# Side-chain swaps in a nanobody against bacterial thioredoxin

Target, bacterial thioredoxin: MAQDAKYVTLTDSNFEQEVLKSDVPVLVDFWAAWCGPCRVIAPVIDELAEEFEGRAKVAKMDVDHNPQTPMAYGIRSIPTLLFFKDGQVVDQMIGGSPSMKKALAAKLEALTAQATA

Starting nanobody, numbered sequentially along the chain: QVQLQESGGGLVQAGGSLRLSCTASGRTSGINGMGWFRQAPGKDREFVAAIRWSDGDTDNAGSVKGRFTISRDNAKNTVYLQMNSLKPEDTAVYYCAALVEPEDNPYADEMYWGQGTQVTVSS

The predicted pose of the binder on its target:
């Protein structure tokens, strides 16, 4: 985890505890090192992890080294961003568009607001 | 829309070498990278090596670093895996993979897989 990142590194071993049993909403970035669009959104993921610290969990899973979870969720394209709440997928976005941060932040903000309501 | 054809697998003695090839056909203009994975009996599929199409940058799993080299021929849409100093632990089915930009989402890569080629390293 370079740069003292605020995101959680996921593995097939810790996914249940870190994502499915999380008390806060979780954004999961499914990525791979050789994926160009995944590289484009990496700074956005870092920023979101910092901005939502304590209110939502931002996490990343390397699909090359963790094959079970991506298969279980049918991940066929990367990056795929899944939003979890109360152990269930509630939203997704596919792709590393340069304009994604605003949309991702809005989705996370909405999920954190529901938790306080 | 992309098909991957592996070749070059086989039986080899420990310490030997093999070269795998994988050729992509179909909608190849969207290829952003190609690579190799392997799956030994009773184990999960694991990453071996990949090469990024834009600049030729490579990544290798630690377990094969220094022994396996990935390379490419862009004109033939082909990736190669040169496997040297083979060990019995390298015995697996080797799968070619490609990351391909879909027509309807230029900001994502879709993963495609070949059928696999068997590599058996005898002791």
């Amino acid at each position: 985890m370079a740069q003292d990142a605020k995101y959680v590194t996921l593995t097939d071993s810790n996914f249940e505890q870190e994502v499915l049993k999380s008390d806060v909403p979780v954004l999961v970035d499914f990525w791979a090192a050789w994926c160009g669009p995944c590289r484009v959104i990496a700074p956005v993921i870092d920023e979101l992890a910092e901005e939502f610290e304590g209110r939502a969990k931002v996490a990343k899973m390397d699909v090359d080294h963790n094959p079970q979870t991506p298969m279980a969720y049918g991940i066929r394209s990367i990056p795929t961003l899944l939003f979890f709440k109360d152990g269930q997928v509630v939203d997704q976005m596919i792709g590393g568009s340069p304009s994604m941060k605003k949309a991702l932040a809005a989705k996370l903000e909405a999920l954190t607001a529901q938790a306080t309501a | 829309q992309v098909q991957l054809q592996e070749s070059g697998g086989g039986l080899v003695q420990a310490g030997g070498s093999l070269r795998l090839s994988c050729t992509a056909s179909g909608r190849t203009s969207g290829i952003n990278g190609m690579g190799w994975f392997r799956q030994a009996p009773g184990k999960d599929r694991e990453f071996v090596a990949a090469i990024r199409w834009s600049d030729g940058d490579t990544d290798n799993a630690g377990s094969v670093k220094g022994r396996f080299t990935i390379s490419r021929d862009n004109a033939k849409n082909t990736v190669y895996l040169q496997m040297n100093s083979l060990k019995p632990e390298d015995t697996a089915v080797y799968y070619c993979a490609a990351l391909v930009e879909p027509e309807d989402n230029p900001y994502a890569d879709e993963m495609y897989w070949g059928q696999g080629t068997q590599v058996t390293v005898s002791s």

All structures and effects described here were predicted, and none rests on a binding measurement.

## Design 1: M111L

M111L left the nanobody an equally good binder in the prediction. In its CDR3 loop, Met111 had rested against target Val63, Arg76 and Ile78 and shared a backbone hydrogen bond with Arg76. Leucine only grazed target Trp34 and Arg76, and the bond from binder Asn105 to the target's Ile94 backbone also disappeared. These losses had no evident cost, but without a gain methionine stayed.

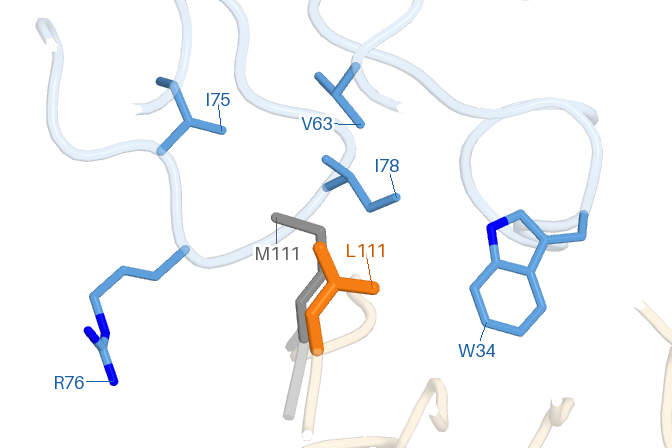
M111L beside target Trp34, Val63, Arg76 and Ile78, with the old side chain gray, the new one orange and the target's residues blue. Dashes in these pictures mark polar contacts in a single prediction; a bond that most other predictions lack is treated as absent in the text.

## Design 2: L99G

L99G made predicted binding stronger than in the starting design. Leu99, in CDR3, had pressed against target Trp34, Cys35 and Ile78, whereas glycine scarcely reached Trp34.

Elsewhere, binder Arg52 gained contact with Trp34 and a hydrogen bond to the target's Ala33 backbone, while the backbone of binder Arg45 bonded to target Gln68. Binder Phe37 and Ala50 lost their packing with Trp34, and the Asn105 bond was lost too. Removing the side chain probably let the nanobody settle differently around the bulky tryptophan. This became the best design so far.

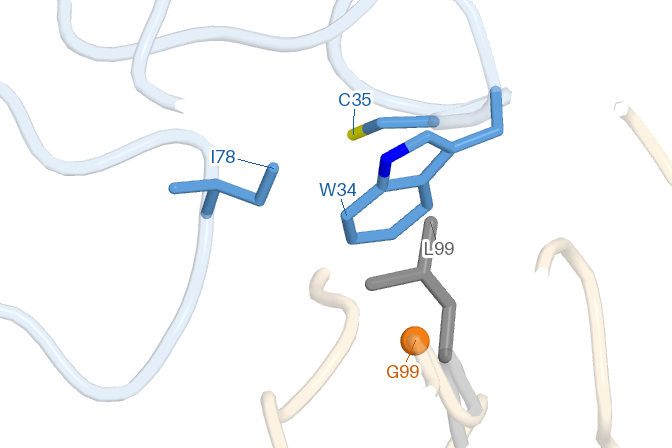
L99G beside target Trp34, Cys35 and Ile78.

## Design 3: D109Y

When D109Y was applied to the L99G binder, predicted binding went down sharply. Asp109, in CDR3, had lain against target Trp34 and Cys35, with its backbone hydrogen-bonded to that of target Ile78. With tyrosine, the complex could not be modelled reliably, so its contacts were unknown. The ring may have been too large for a position so close to the target's main chain. Aspartate was kept.

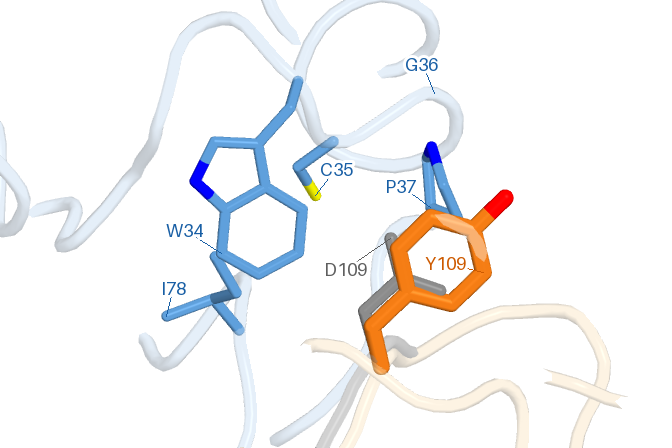
D109Y near target Trp34, Cys35, Pro37 and Ile78.

## Design 4: Y107R

Y107R had no appreciable effect on predicted binding. Tyr107, in CDR3, had covered the target loop residues Gly96 and Ser97. Arginine gave up that packing but preserved the backbone-to-backbone hydrogen bond with Gly96. Such a bond needs no particular side chain, which may explain the tolerance. Tyrosine remained.

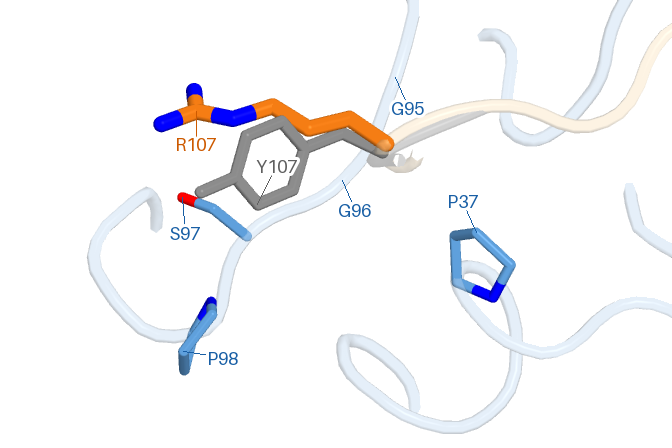
Y107R beside target Gly95, Gly96 and Ser97.

## Design 5: E101R

E101R left the nanobody a stronger predicted binder. Glu101, in CDR3, had made no lasting contact with the target. Arginine reached Pro37 in a target helix, and binder Tyr107 gained contact with target Gly95. The methylene groups of arginine can lie against a proline ring while its charged tip stays in water, a plausible source of the gain. L99G/E101R became the best design so far.

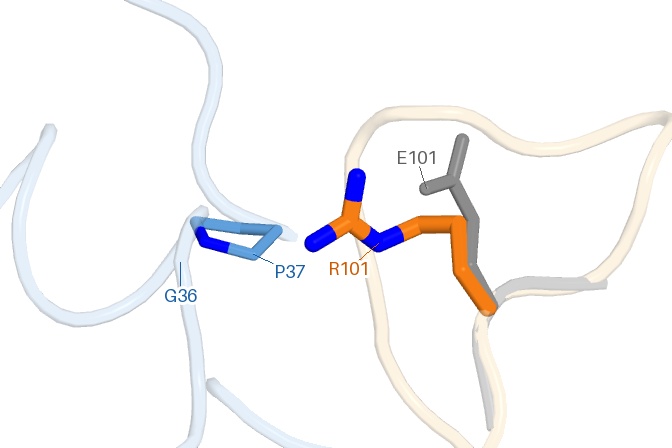
E101R beside target Gly36 and Pro37.

## Design 6: N32Q

N32Q made modelled binding stronger. The swap lengthened a CDR1 side chain by one methylene while retaining its amide. Both asparagine and glutamine merely brushed target Trp34, and binder Tyr107 lost its contact with target Gly95, so the contacts did not explain the improvement. N32Q/L99G/E101R was carried forward as the best design so far.

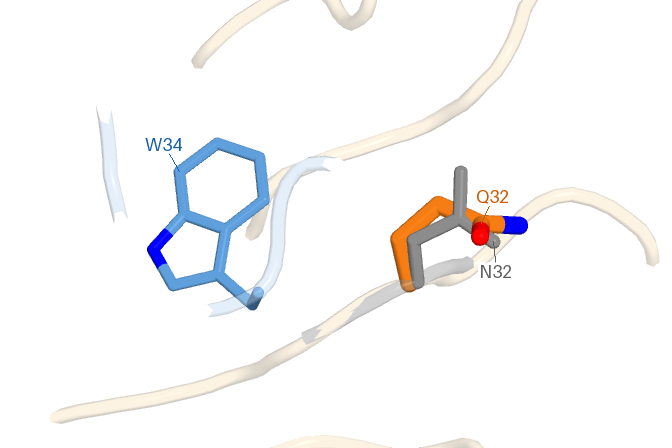
N32Q beside target Trp34.

## Design 7: R52K

With R52K applied, predicted binding stayed flat. Arg52, in CDR2, had leaned on target Trp34 and hydrogen-bonded to the target's Ala33 backbone, despite the like charge of target Arg39 nearby. Lysine kept the Trp34 contact and the unfavorable charge pairing but lost the bond. That bond therefore seemed dispensable when a long, positive side chain still met the tryptophan. Arginine was retained.

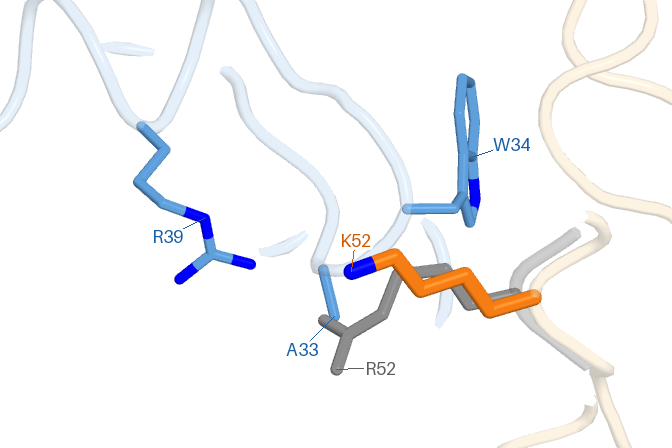
R52K beside target Ala33, Trp34 and Arg39.

## Design 8: A50V

A50V had essentially no effect on computed binding. Ala50, in CDR2, had only skimmed target Asp64. Valine's extra methyl groups brought target Trp34 just within reach as well, but both contacts were faint. The position apparently had room for a little more bulk without profiting from it, and alanine stayed.

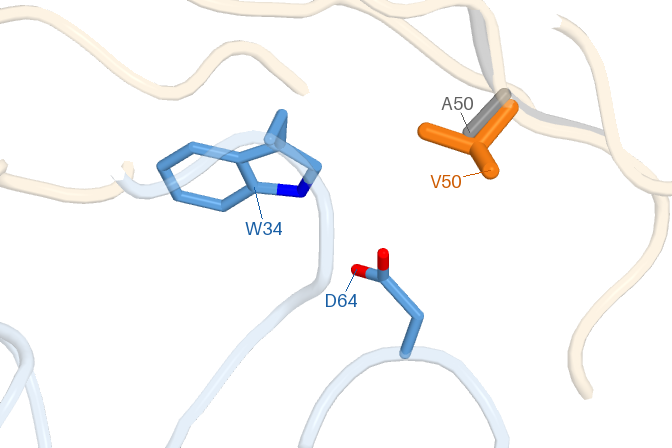
A50V beside target Trp34 and Asp64.

## Design 9: R101E

R101E left the nanobody a much weaker binder in the prediction. Restoring glutamate in CDR3 removed the contact with target Pro37 and put nothing steady in its place. The reversal supported design 5, showing that arginine still mattered with binder Gln32 present. Because length and charge changed together, their contributions could not be separated. Arg101 was kept.

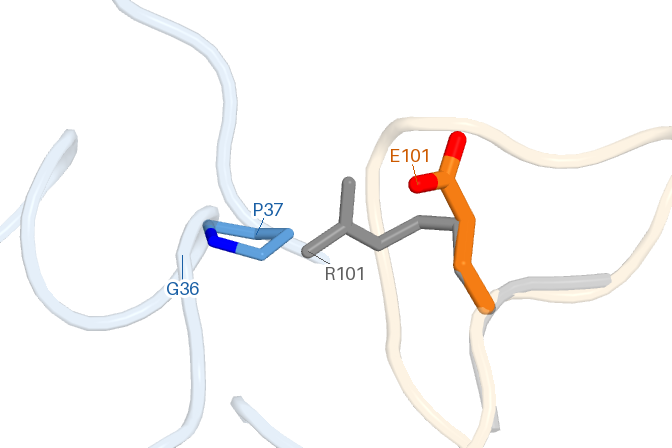
R101E beside target Gly36 and Pro37.

## Design 10: A108D

A108D made predicted binding weaker. Ala108, in CDR3, had sat in light contact with target Pro37, Ser77, Ile78, Pro79 and Gly95. Aspartate engaged Ser77 alone, through both packing and a hydrogen bond. A carboxylate is costly to strip of water, and in these largely nonpolar surroundings the new bond probably did not repay that cost. The swap was dropped.

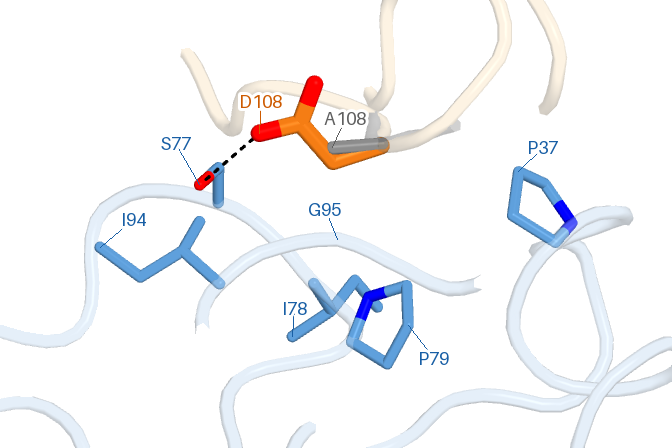
A108D among target Pro37, Ser77, Ile78, Pro79 and Gly95.

## Design 11: R52F

When R52F was applied, expected binding fell steeply. Phenylalanine lay against target Ala33 and Trp34 and removed the like-charge pairing with target Arg39, while binder Asp109 gained contact with target Cys35. The hydrogen bond to Ala33 vanished, but lysine had lost it too without penalty. More likely, this CDR2 site needed the flexibility or positive charge shared by arginine and lysine, either of which can suit a tryptophan ring. Arg52 stayed.

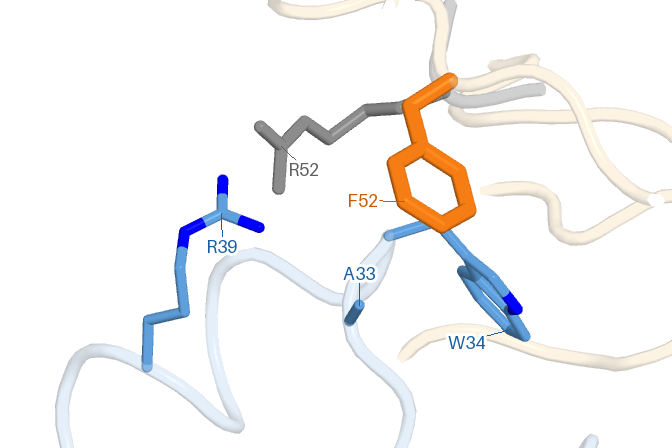
R52F beside target Ala33, Trp34 and Arg39.

## Design 12: M111R

M111R weakened predicted binding. In the best design so far, Met111 of CDR3 lay against target Trp34, Ile75 and Arg76. Arginine kept the Trp34 contact and the backbone bond to Arg76, and formed a salt bridge with target Asp64, but gave up packing with Ile75 and Arg76. Binder Phe37 also lost target Pro67, although binder Asp109 gained target Cys35.

Since leucine had been tolerated in the starting design, the site seemed to prefer a nonpolar side chain, even to one offering a salt bridge. Methionine was retained.

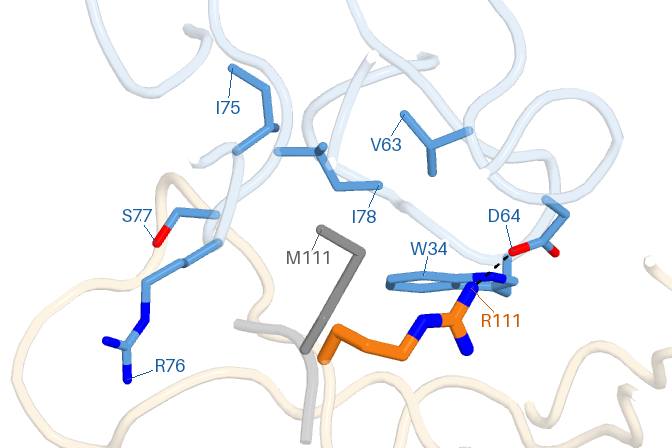
M111R among target Trp34, Asp64, Ile75 and Arg76.

## Design 13: Q32V

Q32V left the nanobody about as good a binder in the model. Valine made firmer contact with target Trp34 than glutamine had, without a corresponding gain. This CDR1 position evidently did not require an amide, and the contacts still gave no clear reason for glutamine's advantage over asparagine. Gln32 remained.

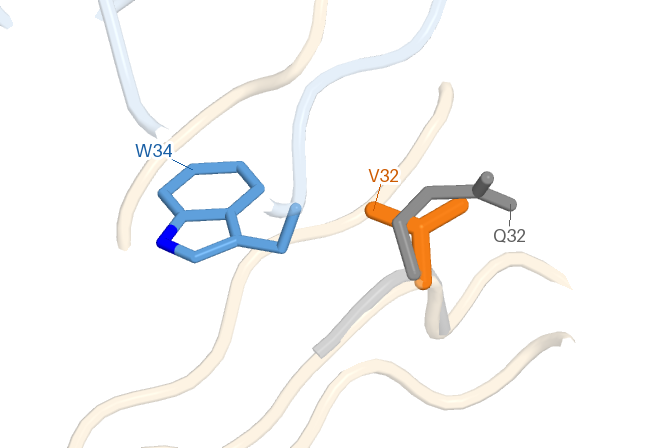
Q32V beside target Trp34.

## Design 14: G99Y

G99Y made predicted binding far weaker. Where glycine had left space in CDR3, tyrosine pressed against target Trp34 and hydrogen-bonded to target Asp64, and binder Tyr107 regained target Gly95. However, binder Met111 lost its contact with Trp34, and binder Arg52 its bond to target Ala33. The ring appeared to make its own contacts by disturbing the fit of the surrounding residues. Glycine was kept.

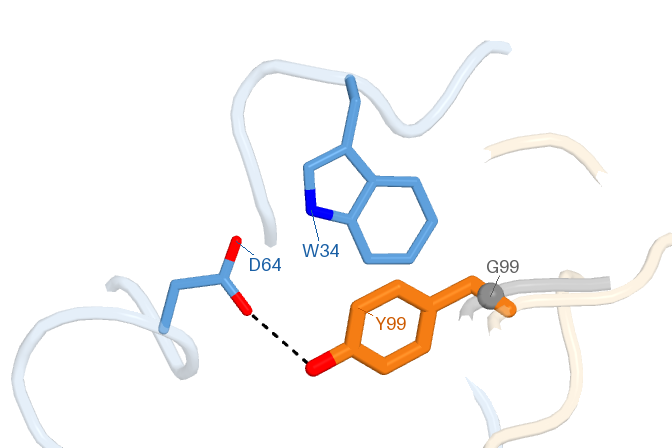
G99Y beside target Trp34 and Asp64.

## Design 15: D109E

With D109E applied, computed binding dropped greatly. Asp109 of CDR3 had provided contact with target Trp34 and the backbone bond to target Ile78, whereas the glutamate variant yielded no trustworthy structure of the complex. Glutamate carries the same charge and is only one methylene longer, so negative charge alone was apparently insufficient, and length or geometry mattered. Aspartate stayed.

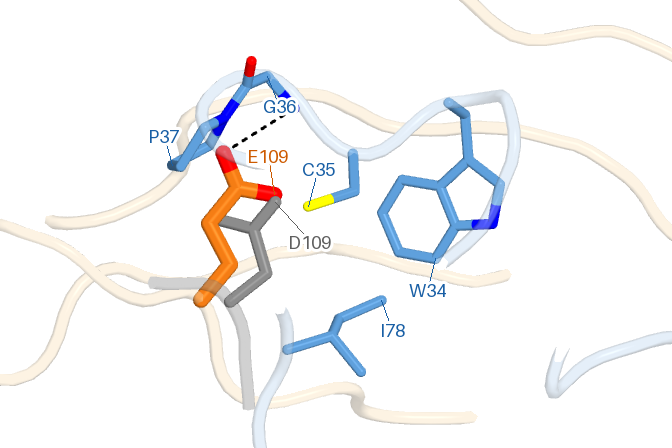
D109E near target Trp34, Cys35, Pro37 and Ile78.

## Design 16: G99M

G99M greatly weakened predicted binding. Methionine reached target Trp34, Cys35 and Ile78, as the original leucine had. Binder Asp44, Ala50 and Tyr107 gained interactions with target Gln68, Trp34 and Gly95, respectively. In exchange, binder Phe37 and Arg45 lost the target's helical Pro67 and Met71, and binder Asp59 lost its hydrogen bond to target His65.

Leucine, tyrosine and methionine had all fared worse than glycine, suggesting that bulk at this CDR3 position shifted the nanobody out of its preferred seating. Gly99 was retained.

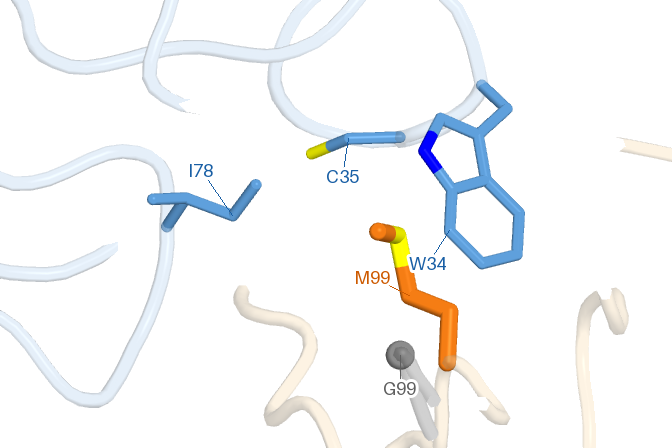
G99M beside target Trp34, Cys35 and Ile78.

## Design 17: D109P

D109P left the nanobody a far weaker predicted binder. Proline kept the backbone bond to target Ile78 and extended the packing from target Trp34 to Cys35 and Pro37. Binder Gln32 engaged Trp34 and bonded to the target's Gly36 backbone, and binder Glu110 met target Ser77. Meanwhile, binder Phe37, Arg45 and Met111 lost target Pro67, Met71 and Ile75, respectively. The rigid ring may have reshaped CDR3 and tilted the framework away from the target helix. The swap was discarded.

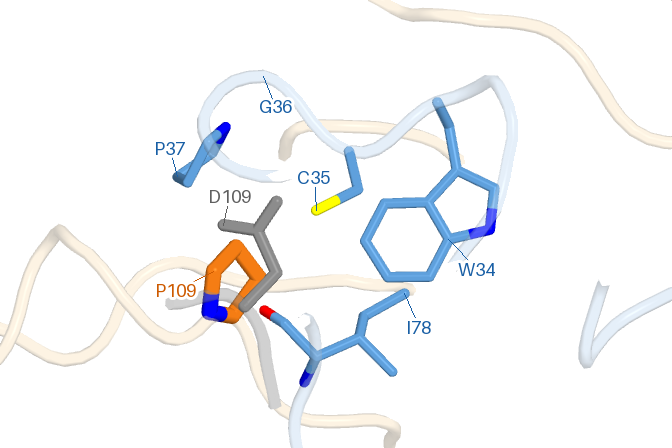
D109P among target Trp34, Cys35, Pro37 and Ile78.

## Design 18: D109H

D109H made expected binding much weaker. As with tyrosine and glutamate, no dependable binding arrangement emerged, so the fate of the contacts with target Trp34 and Ile78 could not be judged. With larger residues and compact proline all faring badly, this CDR3 position seemed to need aspartate's particular combination of short reach and polarity. Asp109 was kept.

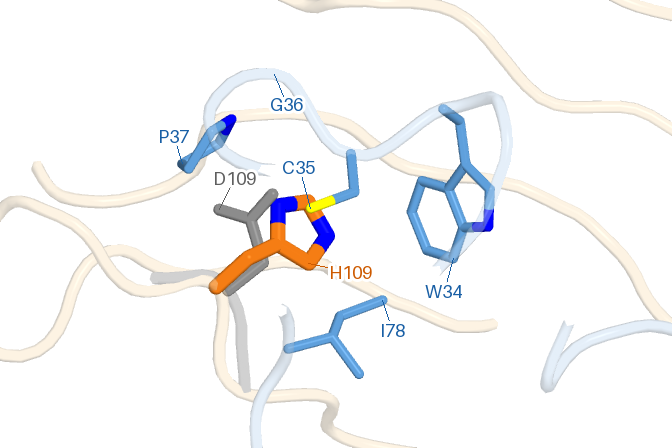
D109H near target Trp34, Cys35, Pro37 and Ile78.

## The final design

The best design overall was N32Q/L99G/E101R. It was predicted to bind far better than the starting nanobody, and its interface was modelled with confidence.

Final sequence: QVQLQESGGGLVQAGGSLRLSCTASGRTSGIQGMGWFRQAPGKDREFVAAIRWSDGDTDNAGSVKGRFTISRDNAKNTVYLQMNSLKPEDTAVYYCAAGVRPEDNPYADEMYWGQGTQVTVSS

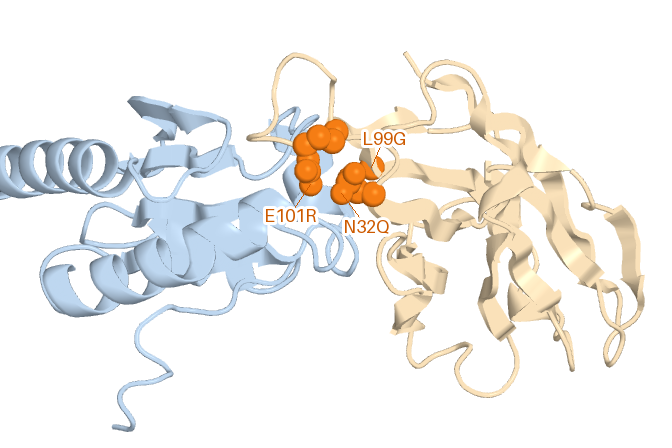
The whole final complex, with the target pale blue, the binder pale orange and the side chains that differ from the start shown as orange spheres.

## What the predictions favor for this target

The predictions favored a CDR3 whose backbone paired with the target's loops, joining binder positions 107, 109 and 111 to target Gly96, Ile78 and Arg76. Binder Arg52, Asp109 and Met111 surrounded target Trp34. Alongside them, binder Phe37, Asp44, Arg45, Phe47 and Asp59 met the target surface formed by Asp64, His65, Pro67, Gln68 and Met71, although these binder positions were never varied.

The clearest preferences in the binder were glycine at 99 to leave room near Trp34, aspartate at 109, and arginine at 101 to reach target Pro37. Position 52 suited a flexible, positive side chain, position 111 a nonpolar one, and position 108 the small alanine. Glutamine or valine served at 32, while 50 tolerated valine and 107 tolerated arginine.

The predictions argued against bulk at 99, every replacement tried at 109, phenylalanine at 52, acidic residues at 101 and 108, and arginine at 111. A new hydrogen bond, salt bridge or packing contact often accompanied weaker predicted binding, so the favored side chains were those that suited the fit of the whole interface.